# Reading a nanobody interface with Entamoeba profilin

The starting design is a nanobody that sits across helices and adjoining loops of Entamoeba profilin, a small actin-binding protein. Nothing here has been tested at the bench: all structures and effects on binding are computed predictions.

Target sequence: MTWQEYVDVELIGSGYCKSAVIIGMDGTENAVSLHCHLEKNEIANLISLFGDSKKRQTGMKIKLKGTGCIIQYGGDRTITAMSEKEDEGFVIVKTKQVIIVATYGDYMKEEQCLLVVEKLADYLIQKGF

Starting nanobody: QWQLVESGGGLVQAGGSLRLSCTASGFTFSDATMGWYRQTAGNEREWVAFINFEGGTNYADSVEGRFTISRDNAKNTVYLQMNSLKPEDTAVYYCAAILVEEDSILNDHYWGQGTPVTVSS

Residues are numbered sequentially along each chain, not by an antibody scheme. The binder's CDR3 lies against a helical surface that includes target E10, K119 and Y123. CDR1 meets target S14 and G15, while CDR2 follows the stretch from target I12 to K18 and reaches the backbone of target Y107. The framework also takes part, with binder W47 resting against target D8 and I12.

Each candidate makes one substitution in the incumbent, the best design so far, and is compared with it.

## Polar side chains across the CDRs

The first candidate is N107R in CDR3, and its predicted consequence for complex formation is a loss. Binder N107 hydrogen-bonds to target E10 and K119, whereas the arginine variant cannot be placed reliably on the target. Arginine might seem a natural partner for a glutamate, but its length and the nearby lysine's positive charge may count against it.

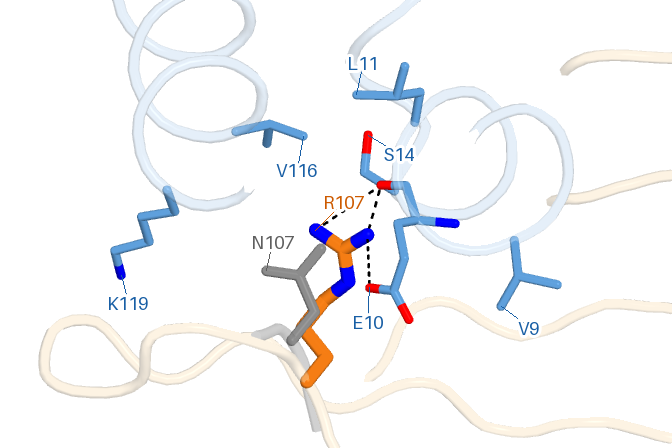
N107R beside target E10, S14 and K119, with the old side chain in gray, the new one in orange and target residues in blue. Each close-up shows one of several predicted models, with close polar atoms joined by dashes; the text goes by what most predictions agree on, which may be fewer bonds.

As long as it carries E54F in CDR2, the binder is expected to underperform the incumbent. Binder E54 only grazes target Y107 and K109, and with phenylalanine the complex has no dependable arrangement. An acid may suit this lysine-bearing loop better than a bulky ring does.

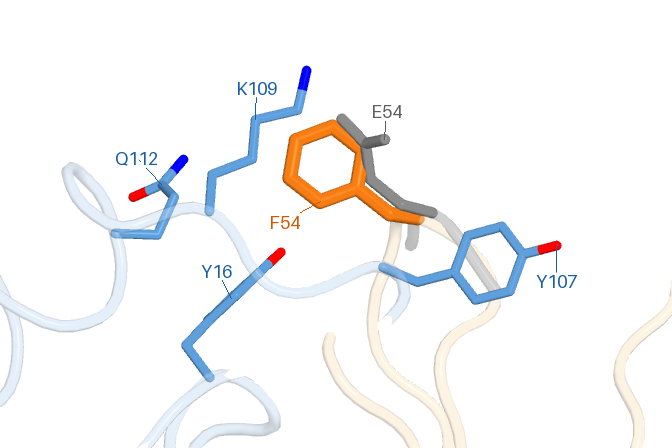
E54F, laid onto the earlier design's pose, near target Y16, Y107 and K109.

The H109F substitution in CDR3 is predicted to leave the nanobody less able to bind. Binder H109 leans on target V9 and hydrogen-bonds to target E10. The variant's placement is uncertain, but a wholly nonpolar ring may be a poor match for the polar groups along this helix.

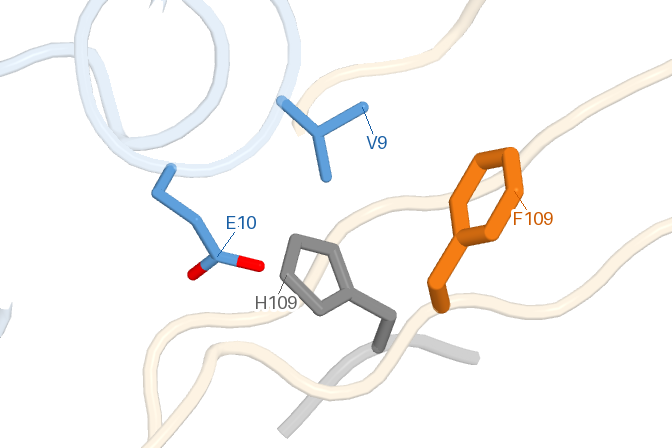
H109F next to target V9 and E10.

For N58T in CDR2, the computed effect on binding is a loss. Binder N58 lies against K18, on a target strand, and hydrogen-bonds to its backbone. No convincing pose emerges with threonine, whose shorter, branched side chain may fail to reach that backbone.

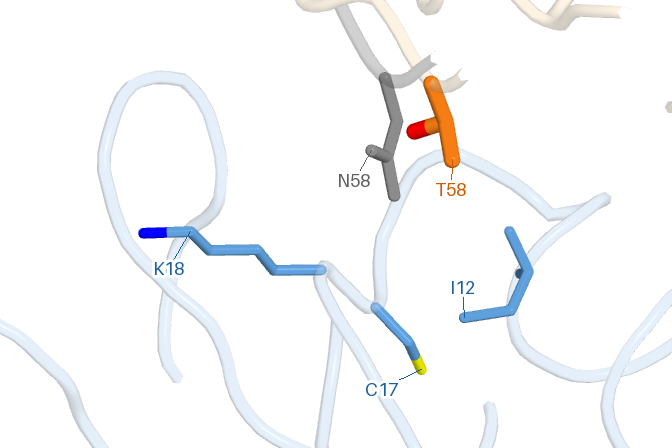
N58T with target I12, C17 and K18.

With T33N in CDR1, the binder is predicted to fall behind the incumbent. Binder T33 fits against target S14 and G15 and hydrogen-bonds to the serine's backbone. Asparagine leaves the binding mode unresolved, perhaps because this close approach needs a more compact polar group. The starting design remains the incumbent.

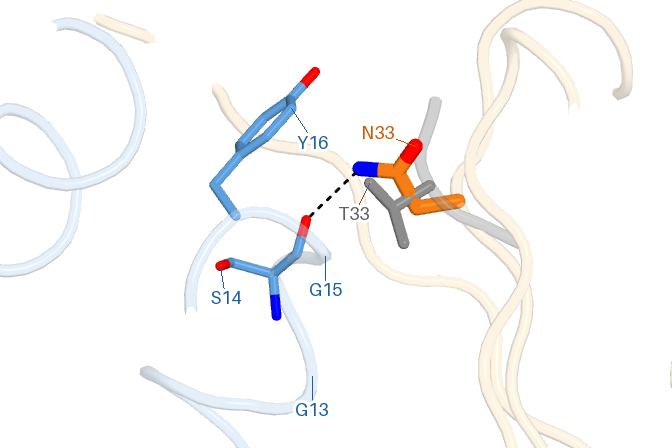
T33N beside target G13, S14, G15 and Y16.

## CDR3 at the target's first helix

The N107L variant is predicted to be better able to bind profilin. Leucine gives up the asparagine's side-chain hydrogen bonds to target E10 and K119, but keeps the bond from its own backbone to E10 and nestles against target E10 and S14. Elsewhere, binder E54 gains packing and a hydrogen bond with target Y16, binder E102 leaves target L115, and binder H109 loses its hydrogen bond to target E10.

Taken with the arginine result, this suggests that a snug, uncharged shape matters more here than side-chain hydrogen bonding. N107L is carried forward.

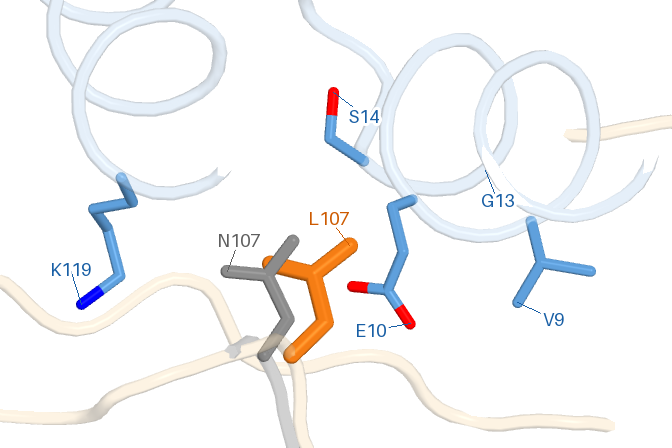
N107L among target V9, E10, S14 and K119.

## CDR2 and the target loops

Next comes F53P, and its modelled consequence for binding is a gain. In the incumbent, binder F53 only brushes target Y16, whereas proline settles against it. Binder D61, in the framework, also gains a hydrogen bond to target H35. Proline often pairs well with aromatic rings and may steady the CDR2 turn as well. F53P joins N107L in the incumbent.

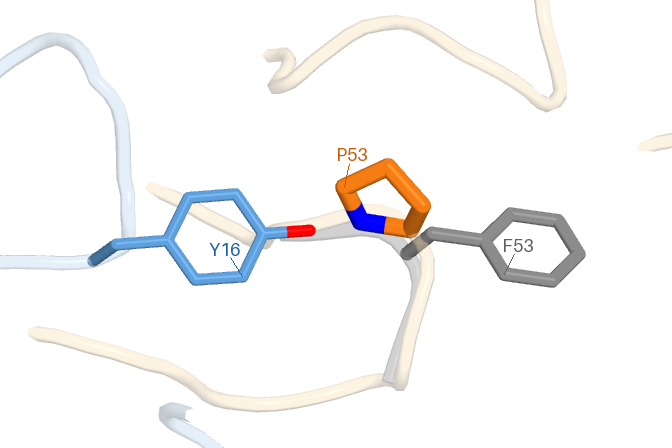
F53P beside target Y16.

With N58R included, the binder is expected to fall far short of the incumbent. Binder N58 now hydrogen-bonds to the backbone of target C17 as well as K18, and arginine yields no trustworthy pose. Since threonine also fares worse, the site seems to favor the particular reach of asparagine's amide. A positive charge beside the target lysine could add to the penalty.

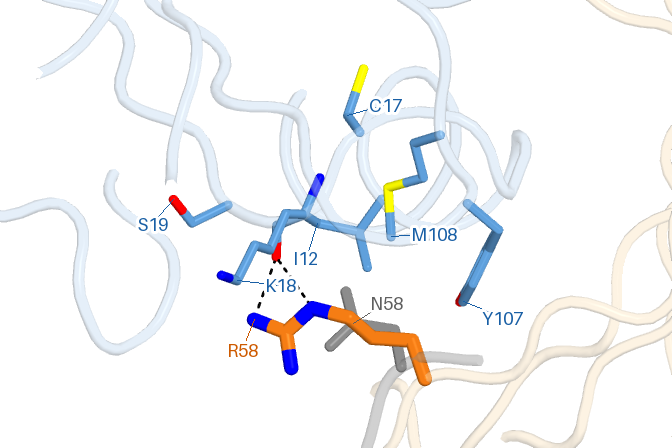
N58R near target C17, K18, Y107 and M108.

The E54L substitution is predicted to weaken binding. The glutamate touches target Y16 and hydrogen-bonds to it, while leucine lies against target Y107 and K109 instead. Nonpolar contact apparently does not replace what the acid provides, in keeping with the phenylalanine result.

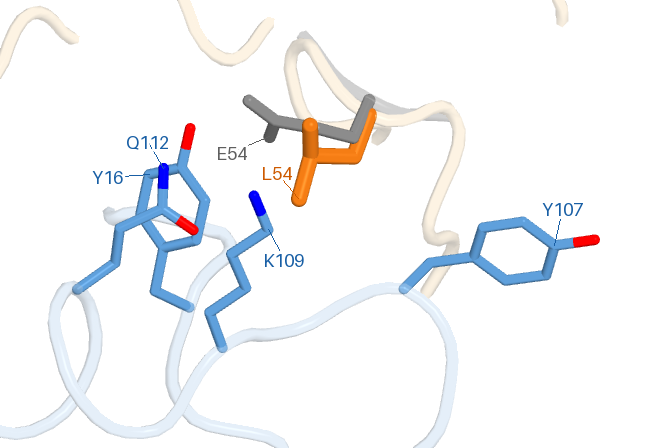
E54L with target Y16, Y107 and K109.

For G56E, the predicted result is a large loss in binding. Binder G56 skims target D106 and Y107, and glutamate finds no lasting contact in its place. Binder N52 also loses its hydrogen bond to the backbone of target Y107, and binder P53 parts from target Y16. A side chain here may distort a turn that depends on glycine's small size or backbone freedom.

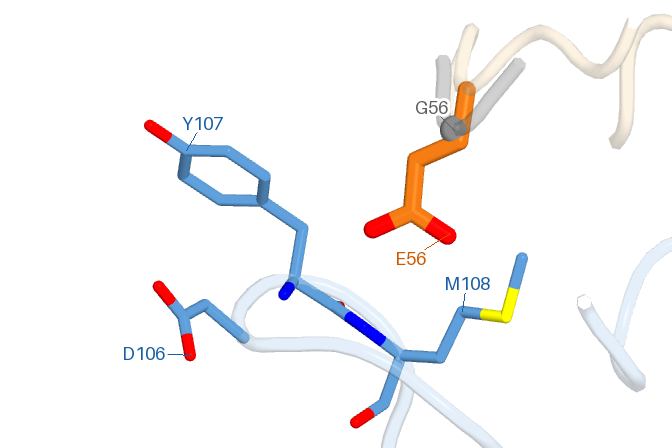
G56E by target D106, Y107 and M108.

## Between the C-terminal helix and the loop before it

As long as CDR3 includes I105P, the nanobody is expected to outbind the incumbent. Isoleucine and proline both rest on target Y123, so the contacts do not explain the difference. Proline may help hold the loop in its bound shape. The incumbent becomes F53P/I105P/N107L.

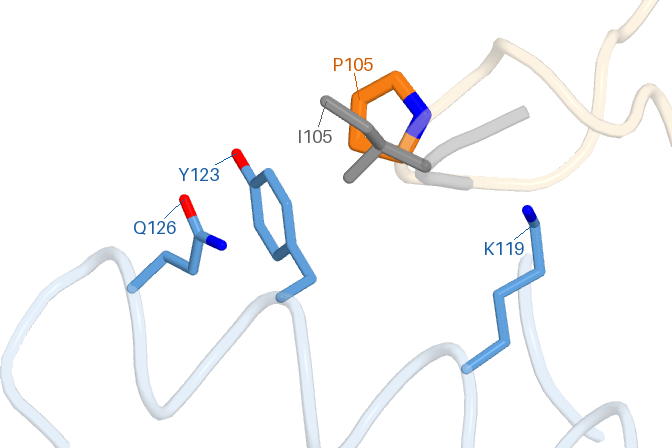
I105P near target K119, Y123 and Q126.

The G56N variant, back in CDR2, is predicted to be far less able to bind. Where glycine makes only glancing contact, asparagine hydrogen-bonds to the backbone of target D106 and presses against target Y107 and M108. Its neighbors lose ground, however: binder N52 no longer bonds to target Y107, binder P53 leaves target Y16, and binder E54 loses a contact with target K109. The new interactions seem to cost the loop more than they bring.

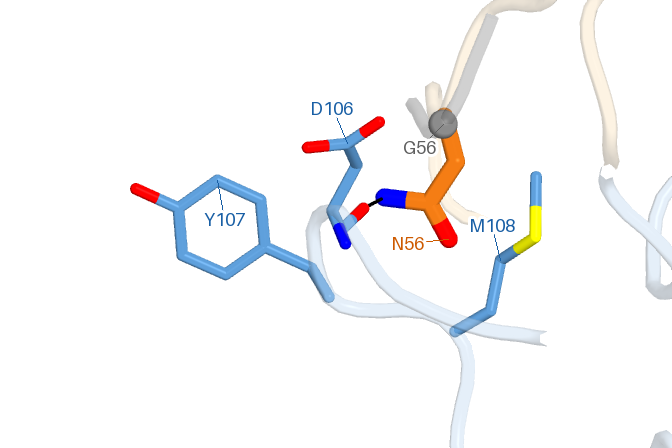
G56N alongside target D106, Y107 and M108.

For V100I in CDR3, the computed effect on complex formation is a gain. In the incumbent, binder V100 hardly reaches target L115, while isoleucine sits against both L115 and V116 on the target's C-terminal helix. The extra carbon plausibly closes a gap over this hydrophobic patch. V100I is carried forward.

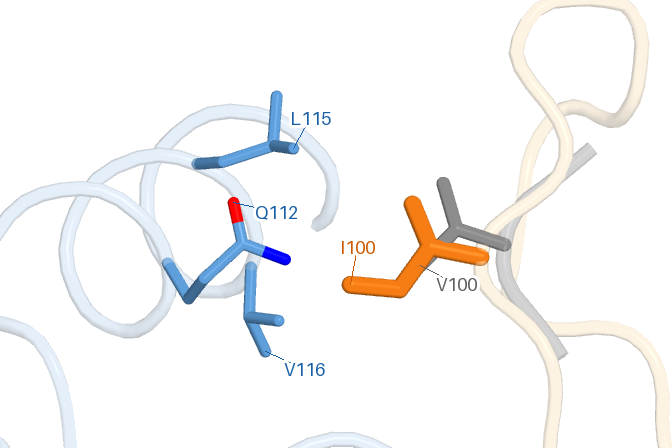
V100I facing target Q112, L115 and V116.

## CDR2 near target K18 and M108

With T57V, predicted binding tracks the incumbent closely. The backbone of binder T57 hydrogen-bonds to target K18, whereas valine lacks that bond and merely grazes target M108. Binder N58 also stops packing against the lysine. These contacts appear to be dispensable or compensated for, and the incumbent keeps its threonine.

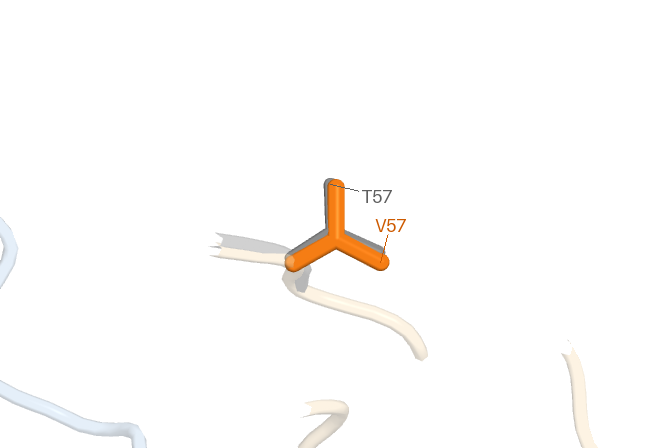
T57V, with no target residue near enough to be drawn.

The G56I substitution is predicted to leave the nanobody much less able to bind. Isoleucine turns glycine's light touch on the target loop into packing with Y107 and M108. Farther away, binder Y37 gains contact with target V9, and binder H109 with target E10. Yet the hydrogen bonds from binder N52 to target Y107 and from binder T57 to target K18 disappear, as does the contact of binder E54 with target K109. Acidic, polar and hydrophobic replacements all break the same N52 bond, which suggests that the loop needs glycine itself.

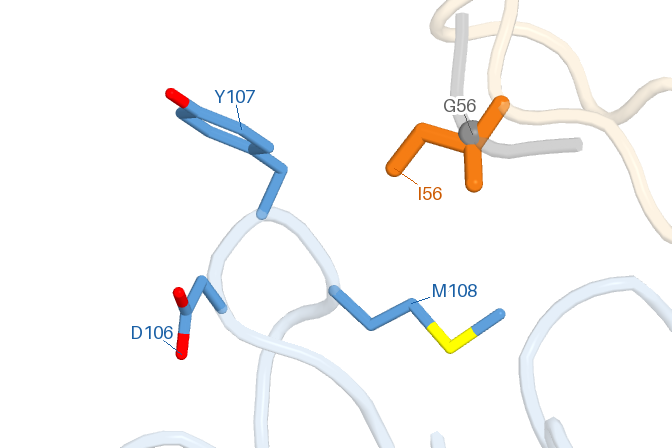
G56I next to target D106, Y107 and M108.

## The interface as a whole

The best design of the series is F53P/V100I/I105P/N107L. It is predicted to bind far better than the start, and its interface is modelled with confidence.

Final nanobody: QWQLVESGGGLVQAGGSLRLSCTASGFTFSDATMGWYRQTAGNEREWVAFINPEGGTNYADSVEGRFTISRDNAKNTVYLQMNSLKPEDTAVYYCAAILIEEDSPLLDHYWGQGTPVTVSS

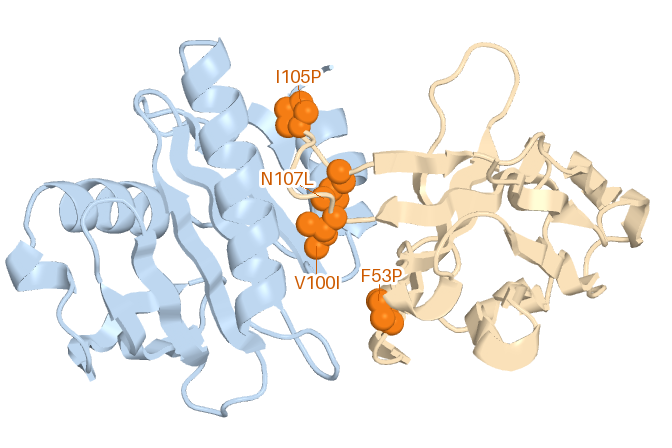
The final complex, with profilin in pale blue, the nanobody in pale orange and the side chains of F53P/V100I/I105P/N107L as orange spheres.

Along the target's helices, the predictions favor moderately sized nonpolar side chains in CDR3: isoleucine at binder position 100 over target L115 and V116, proline at 105 against target Y123, and leucine at 107 against target E10 and S14. The CDR3 backbone supplies hydrogen bonds to the charged target residues E10 and K119.

Around the target's loops, they favor closely fitted polar groups. Binder T33, N52 and N58 bond to the target backbone, while binder E54 hydrogen-bonds to target Y16 and forms a salt bridge with target K109. Proline is preferred at binder position 53, against target Y16, and histidine over phenylalanine at binder position 109, beside target V9. Binder position 57 accepts threonine or valine.

In the binder, the predictions argue against arginine at 107, hydrophobic replacements at 54, asparagine at 33 and threonine at 58. They weigh most heavily against arginine at 58 and against replacing glycine at 56, even when the new side chain makes contacts of its own.